The target was an HTH domain-containing protein from Flavobacteriales.

Target sequence: MRIRTIQKLIDLITQENTGNAKKISVLLGISERMVYKYLQILKQDFNAPVVFCRKKNSYVYTEKGNLNLYWQKK

Starting antibody Fv, numbered sequentially along each chain: VH: EVQLVESGGGLVQPGGSLRLSCAASGFSISSYSIHWVRQSPGKGLEWVARILLSRGIIRYADSVKGRFTISADTSKNTAYLQMNSLRAEDTAIYYCSRSLSERMYALDYWGQGTLVTVSS VL: DIQMTQSPILLSASVGDRVTITCRASQDINDFLAWYQQRTNGSPRLLIYSADDLHSGVPSRFSGSRSGTDFTLTISSLQPEDEADYYCQQTGNIPYTFGAGTKVEIK

The two are predicted to dock like this:
Amino acid sequence: MRIRTIQKLIDLITQENTGNAKKISVLLGISERMVYKYLQILKQDFNAPVVFCRKKNSYVYTEKGNLNLYWQKK
Amino acid sequence: EVQLVESGGGLVQPGGSLRLSCAASGFSISSYSIHWVRQSPGKGLEWVARILLSRGIIRYADSVKGRFTISADTSKNTAYLQMNSLRAEDTAIYYCSRSLSERMYALDYWGQGTLVTVSS
Amino acid sequence: DIQMTQSPILLSASVGDRVTITCRASQDINDFLAWYQQRTNGSPRLLIYSADDLHSGVPSRFSGSRSGTDFTLTISSLQPEDEADYYCQQTGNIPYTFGAGTKVEIK
């Protein structure tokens, strides 16, 4: 997982300015398959409520909250 | 060698409780999601619960919410499923398994399972 | 919940045959589809993840493919040890639902 790339995706979703997966692929320089993988990482590993909103033509969060990429001390 | 070993199954009356254990070896449970999946003749394979310790994420199937609790102890490299208020429909073989993003959240290793029978 | 519909329920084939099992998702699941094998008295074993990626240690006669919401597991040349139940599972959306299974028998 490239931290810089996933952070850019998080920022675009927060701004509601991602476009669809094809646009994200171009913006981030990764395959569409990798776009979907990163979206699932946000959903499953970060518990983020991300969905695609057709009206906004963007992935958006459906709840208010913050997404944190914290190192978790064991 | 990756291994998952379930234990704690048995016969219990409706309304009773059981605690299942999933002892892991060959990997650290803190690096993976650990899942419980059950299998019964009536419902087939059914996902039950997931824990990702590193981020404190826990999710349950609706059929078990409020009754089952997934947890883990990293010092013993073991996950648990506390099952309360058991019902006949909870009768199944319970497997533990693991997932990670590198396998697109597929369940890449499974234990041998432990049988839970809920019957009066 | 996403329903995963497998067909056929039962498949009888000879050693050496090409075997095809299908799984249809009730909605778009992208590539988040896994295939498992379960032999009699065994636990499930991962064969294919991400629709078409072969898991480590799985023989190359197993392959997966996707067309929209239709997914296929293929065994190119059936072997005696392939007699088992086969399950698909979607891995993207809670609950992570499984298909009802396909039993493959050697005739």

All structures and binding outcomes here were computed, not measured.

We began with light-chain Asn30His, and with that edit in place, predicted binding rose. This CDR-L1 position rested against the target's Tyr36 both before and after, while elsewhere heavy-chain Arg55 stopped packing against target Asp45. A histidine ring may simply have offered the tyrosine a better surface than a small amide did. This variant became the working design.

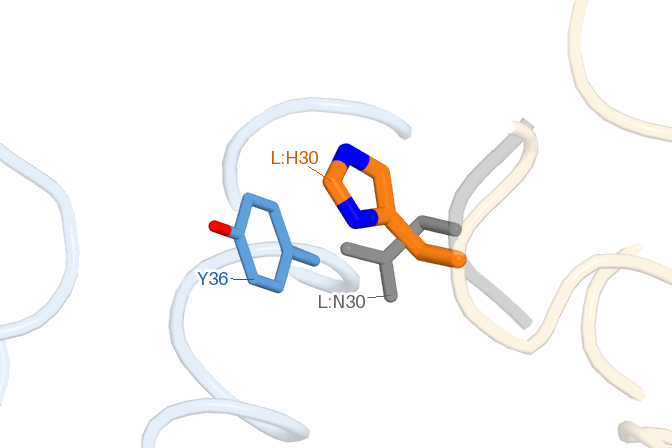
Light-chain Asn30His beside target Tyr36, with the old side chain in gray, the new one in orange and the target in blue. In every panel, a dashed line is a polar contact in that particular model; the text goes by what most predictions agree on, which may be fewer bonds.

With light-chain His30Gln at the same position, modelled binding was about the same as for the working design. Glutamine also lay against target Tyr36, and the backbone of light-chain Gly92 gained a hydrogen bond to target Lys43. So a ring was apparently not essential here. Histidine stayed.

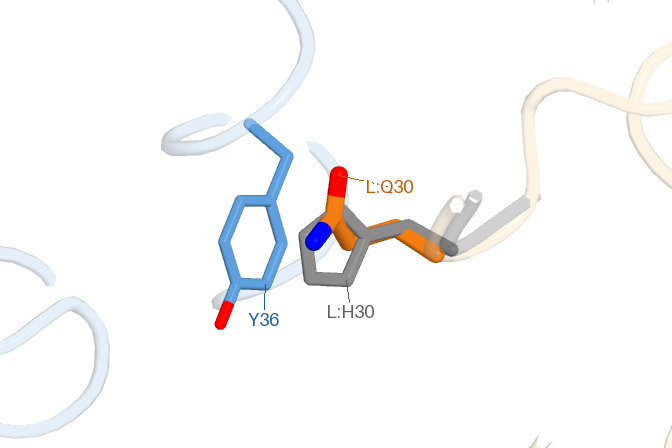
Light-chain His30Gln beside target Tyr36.

Next came heavy-chain Ile57Gln, and the predicted advantage went to the working design by a wide margin. In CDR-H2, isoleucine had nestled against target Asp45, Phe46 and Asn47, whereas glutamine only grazed Asp45 and Asn47. That suggested this patch preferred a compact, nonpolar side chain to a flexible, polar one. The edit was dropped.

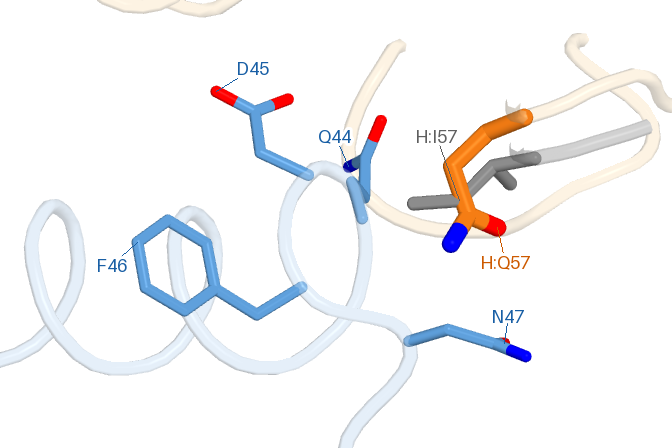
Heavy-chain Ile57Gln with target Asp45, Phe46 and Asn47.

The bottom line on heavy-chain Ser101Tyr was that predicted binding was unaffected. The CDR-H3 serine had touched target Ile41, and tyrosine reached Met1 and Lys37 as well. Covering more of the target brought no evident benefit, so serine remained.

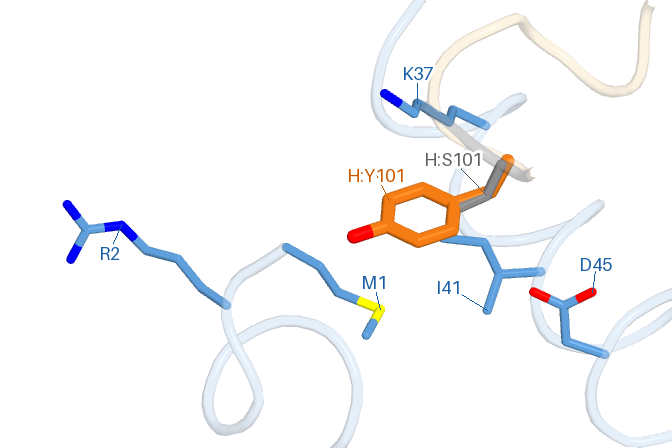
Heavy-chain Ser101Tyr with target Met1, Lys37 and Ile41.

Heavy-chain Arg50Met was predicted to be highly unfavorable for binding. This CDR-H2 arginine had pressed against target Gln44 and hydrogen-bonded to its backbone, and in the starting design it had also formed a salt bridge with target Asp45. With methionine, the complex could not be modelled reliably. Losing the charge and hydrogen-bond donors was a plausible cause, and arginine was kept.

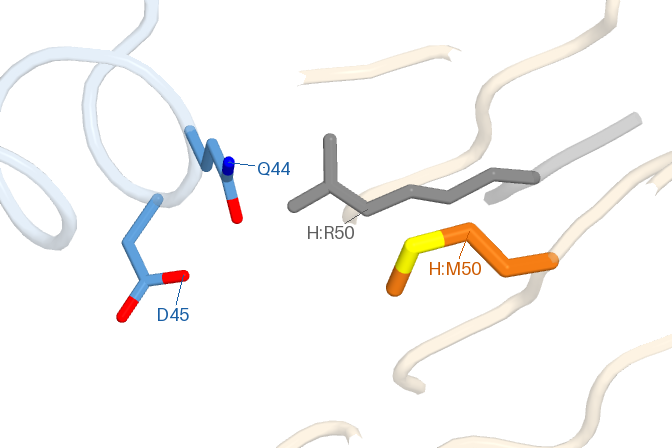
Heavy-chain Arg50Met with target Gln44 and Asp45.

Light-chain Asn93Tyr, placed in the working design, seemed unfavorable to predicted binding. The CDR-L3 asparagine had hydrogen-bonded to target Lys43, while tyrosine merely brushed that lysine and Gln40. The ring may have fitted poorly in these surroundings, though the contacts did not settle the cause. The edit was discarded.

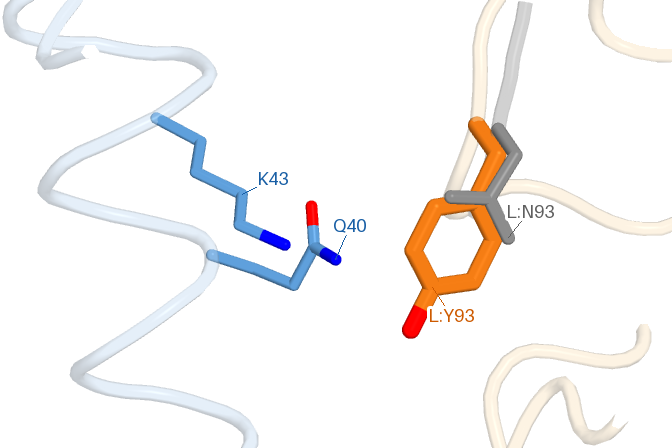
Light-chain Asn93Tyr with target Gln40 and Lys43.

With light-chain Ser50Thr in place, computed binding fell. Like serine, threonine at this CDR-L2 position hydrogen-bonded to target Arg33 through both backbone and side chain. The differences lay elsewhere: light-chain Phe32 gained contact with target Lys37, but heavy-chain Ile57 lost its packing against target Asp45 and Phe46, as did heavy-chain Tyr105 against target Gln40. Perhaps the extra methyl group shifted how the antibody sat. Serine stayed.

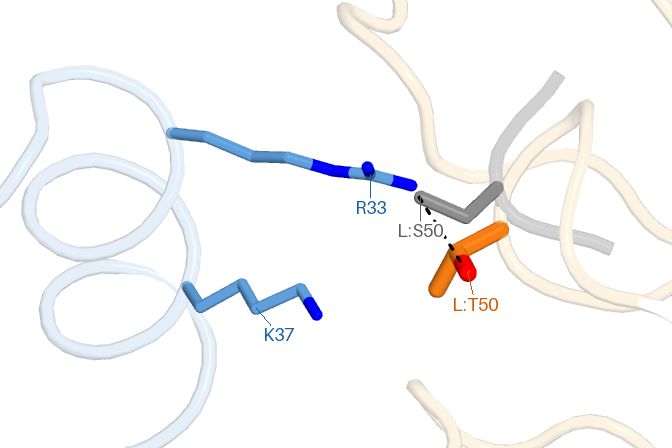
Light-chain Ser50Thr with target Arg33 and Lys37.

With light-chain Ile94Tyr, binding was predicted to be stronger than for the working design. Isoleucine at this CDR-L3 position had made no consistent contact, and tyrosine only skimmed target Gln44, so the benefit may have been indirect. Heavy-chain Arg55 regained its packing against target Asp45, heavy-chain Met104 reached target Arg33, and the backbone of heavy-chain Glu102 hydrogen-bonded to target Lys37. In exchange, heavy-chain Ile57 and Tyr105 gave up packing against target Phe46 and Gln40, respectively. Tyr94 joined His30 in the working design.

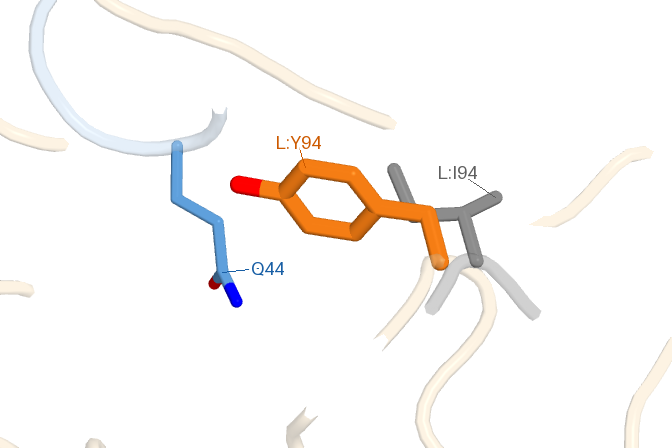
Light-chain Ile94Tyr beside target Gln44.

When light-chain Phe32Glu was set against the working design, the working design held a large predicted advantage. The CDR-L1 phenylalanine had lain against target Tyr36 and Gln40, and the glutamate variant yielded no trustworthy bound arrangement. A carboxylate, which is costly to bury, was probably a poor substitute for that aromatic surface. Phenylalanine remained.

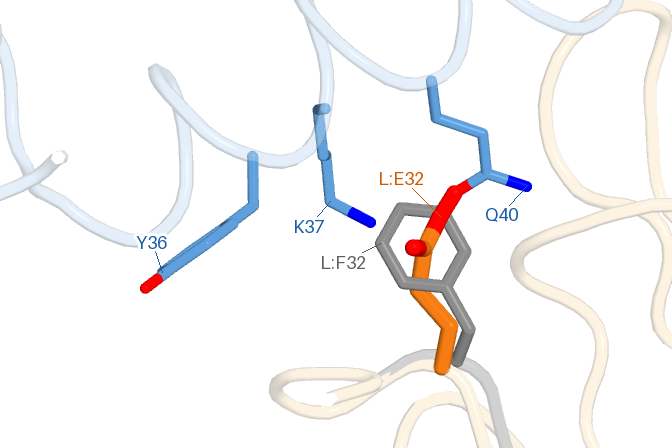
Light-chain Phe32Glu with target Tyr36, Lys37 and Gln40.

For light-chain Gly92Phe, the bottom line was improved predicted binding. Glycine in CDR-L3 had offered just a backbone hydrogen bond to target Gln40. Phenylalanine kept it, added a backbone bond to target Gln44, and packed against Gln40. It apparently filled available space without disturbing the backbone's role, and it entered the working design.

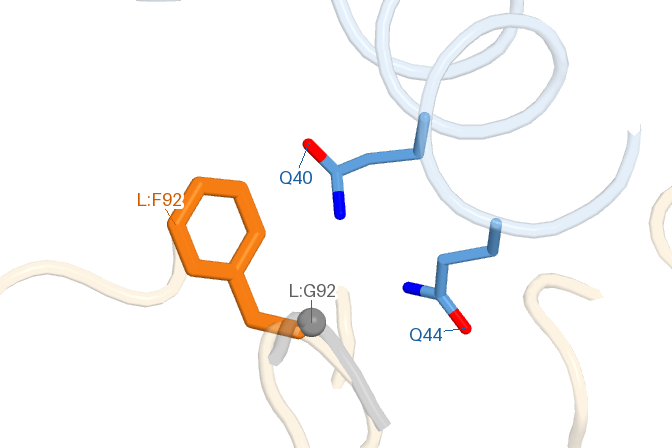
Light-chain Gly92Phe with target Gln40 and Gln44.

Light-chain Phe92Tyr was neutral for modelled binding. Tyrosine made the same backbone bonds to target Gln40 and Gln44 and leaned on Gln40 as before. Its hydroxyl seemed to add nothing to what the ring supplied, so phenylalanine was retained.

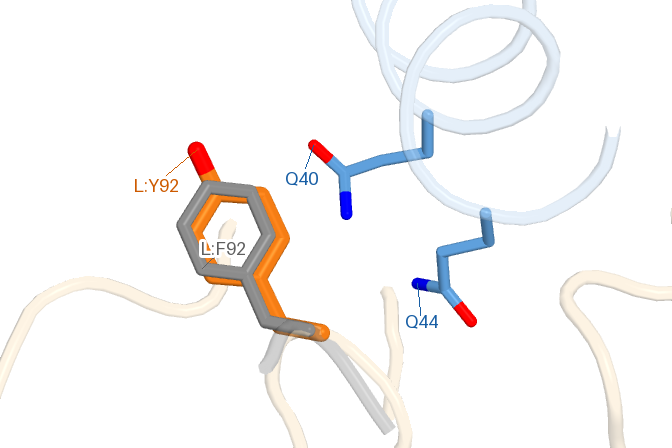
Light-chain Phe92Tyr with target Gln40 and Gln44.

Placed in the working design, heavy-chain Tyr105Thr appeared severely unfavorable to predicted binding. This CDR-H3 tyrosine had packed against target Gln44 and Asp45 and hydrogen-bonded to Asp45 and the Gln40 backbone. Threonine, presumably too short, made no lasting contact. Heavy-chain Arg50 and light-chain Thr91 also lost their hydrogen bonds with target Gln44, although light-chain Tyr94 now settled against it. The edit was set aside.

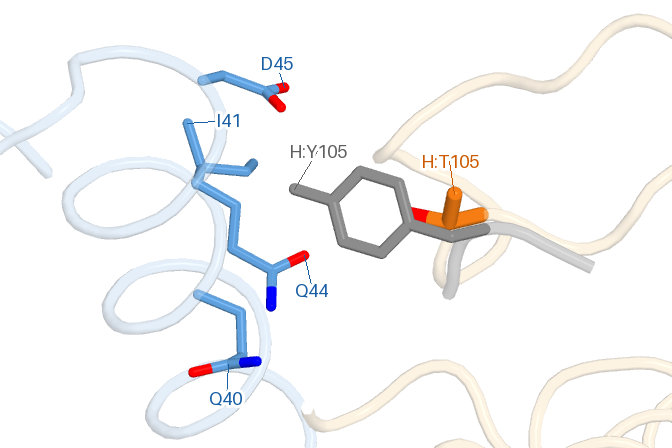
Heavy-chain Tyr105Thr with target Gln40, Gln44 and Asp45.

With heavy-chain Ile57Val in place, predicted binding stayed level. Valine kept isoleucine's contact with target Asp45 but lost the one with Asn47. Recall how badly glutamine had fared here: branched, nonpolar character seemed to matter more than exact reach. Isoleucine stayed.

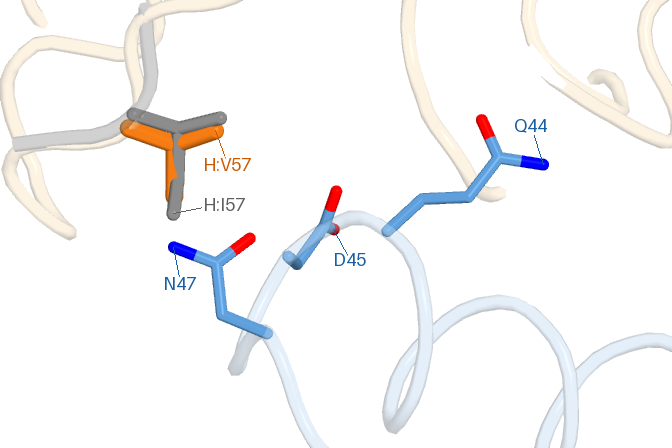
Heavy-chain Ile57Val with target Gln44, Asp45 and Asn47.

With heavy-chain Met104Phe, computed binding roughly matched that of the working design. Either side chain in CDR-H3 lay along target Arg33 and Lys37, whose long hydrocarbon stems can accommodate nonpolar partners. Light-chain Ser50 gained a hydrogen bond to that arginine, while heavy-chain Glu102 lost its backbone bond to the lysine. Methionine was kept.

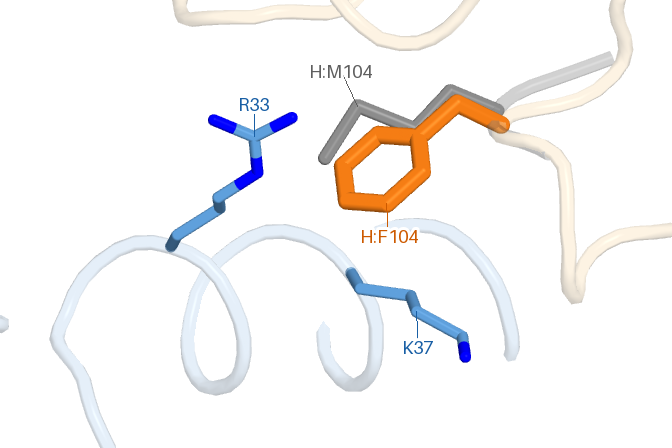
Heavy-chain Met104Phe with target Arg33 and Lys37.

Light-chain Asp31Gln against the working design was a predicted tie. In CDR-L1, glutamine still packed against target Arg33 but traded aspartate's salt bridge for a hydrogen bond to the arginine's backbone. Light-chain Ser50 also gained a bond to that arginine, while heavy-chain Met104 lost contact with it and heavy-chain Glu102 lost its bond to target Lys37. These shifts may have cancelled out, and aspartate remained.

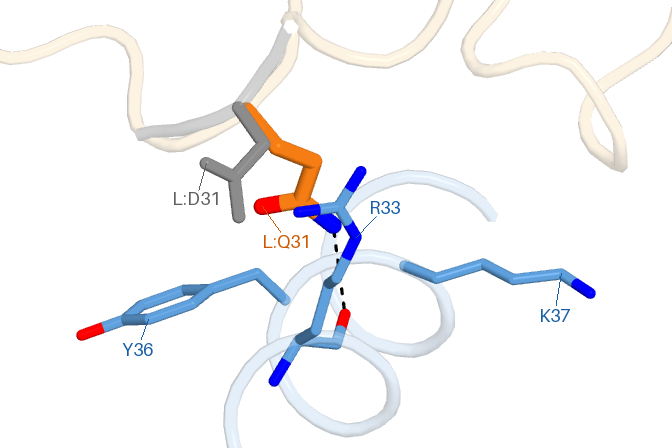
Light-chain Asp31Gln with target Arg33, Tyr36 and Lys37.

The upshot of light-chain Asn93Glu was essentially unchanged predicted binding. You might have expected a salt bridge with target Lys43, but glutamate lost asparagine's hydrogen bond to it and made only glancing contact with target Gln44. That bond therefore looked dispensable. The edit was not carried forward.

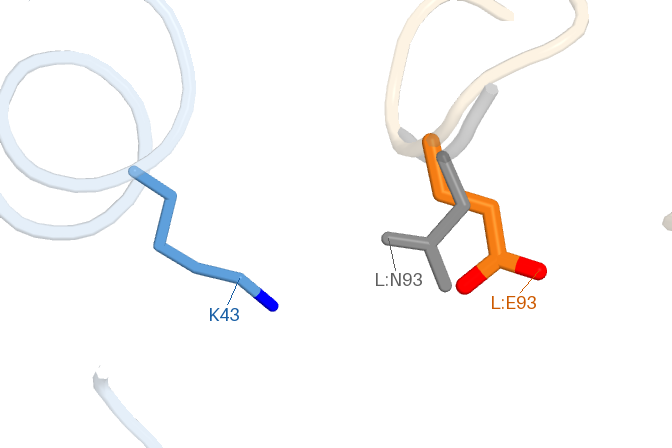
Light-chain Asn93Glu beside target Lys43.

Light-chain Asn93Trp was predicted to be neutral for binding. Tryptophan replaced the hydrogen bond with packing against target Lys43 and Gln44. So neither bulk nor the lost bond alone readily explained the earlier setback with tyrosine, which had been tried before neighboring light-chain positions 92 and 94 changed. Asparagine stayed.

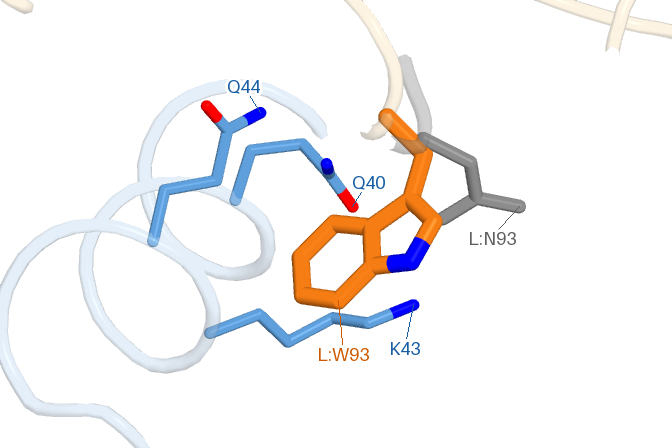
Light-chain Asn93Trp with target Gln40, Lys43 and Gln44.

Light-chain Asp31Ser, placed in the working design, seemed inconsequential for computed binding. Serine gave up the salt bridge and scarcely reached target Arg33. Light-chain Asp52 and Asp53 also paired with that arginine, which may explain why both uncharged replacements were tolerated. Aspartate was retained.

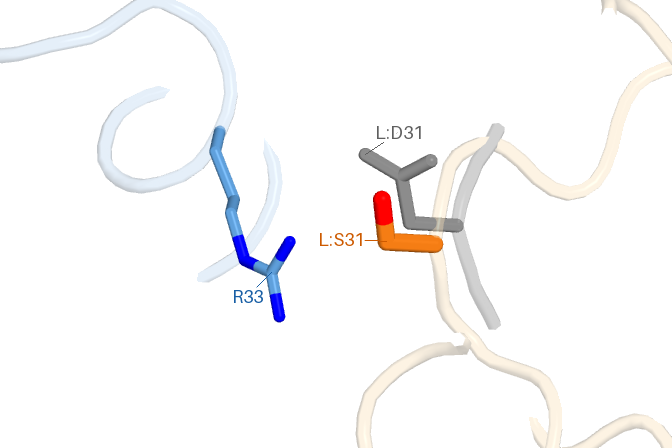
Light-chain Asp31Ser beside target Arg33.

The best design overall thus carried light-chain Asn30His, Gly92Phe and Ile94Tyr. It was predicted to bind far better than the starting antibody, and its interface was modelled with confidence.

Final sequence: VH: EVQLVESGGGLVQPGGSLRLSCAASGFSISSYSIHWVRQSPGKGLEWVARILLSRGIIRYADSVKGRFTISADTSKNTAYLQMNSLRAEDTAIYYCSRSLSERMYALDYWGQGTLVTVSS VL: DIQMTQSPILLSASVGDRVTITCRASQDIHDFLAWYQQRTNGSPRLLIYSADDLHSGVPSRFSGSRSGTDFTLTISSLQPEDEADYYCQQTFNYPYTFGAGTKVEIK

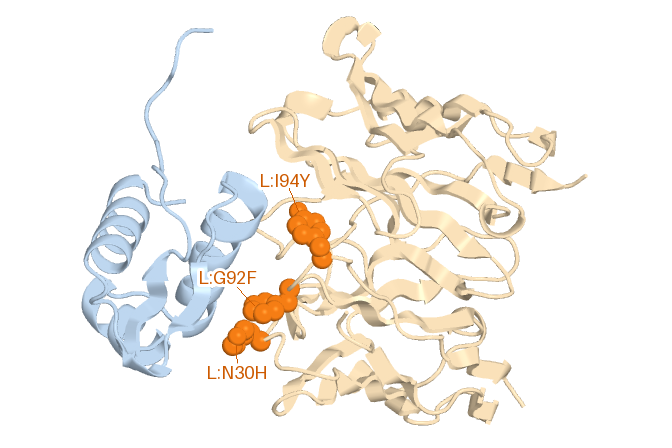
The whole final complex, with the target in pale blue, the antibody in pale orange and the side chains that differ from the start as orange spheres.

So what did this target want from a binder? The predictions favored a close grip on its helical residues Tyr36, Gln40, Gln44 and Asp45. That grip relied on a positively charged hydrogen-bond donor at heavy-chain Arg50, a hydrogen-bonding aromatic at heavy-chain Tyr105 and a nonpolar ring at light-chain Phe32, with a branched, nonpolar isoleucine or valine at heavy-chain 57. The predicted gains came from the light chain: histidine or glutamine at 30 against target Tyr36, phenylalanine or tyrosine at 92 against target Gln40, and tyrosine at 94 near target Gln44.

Around target Arg33, the predictions favored serine over threonine at light-chain 50, while light-chain 31 could lose its charge with other acidic residues nearby. Heavy-chain 101 and 104 accepted aromatic rings without benefit, and light-chain 93 tolerated glutamate or tryptophan, although tyrosine hurt in the setting tested. Above all, the predictions argued against putting a polar side chain at heavy-chain 57, placing an acid at light-chain 32, or stripping heavy-chain Arg50 and Tyr105 of the groups that held the target's Gln44 and Asp45.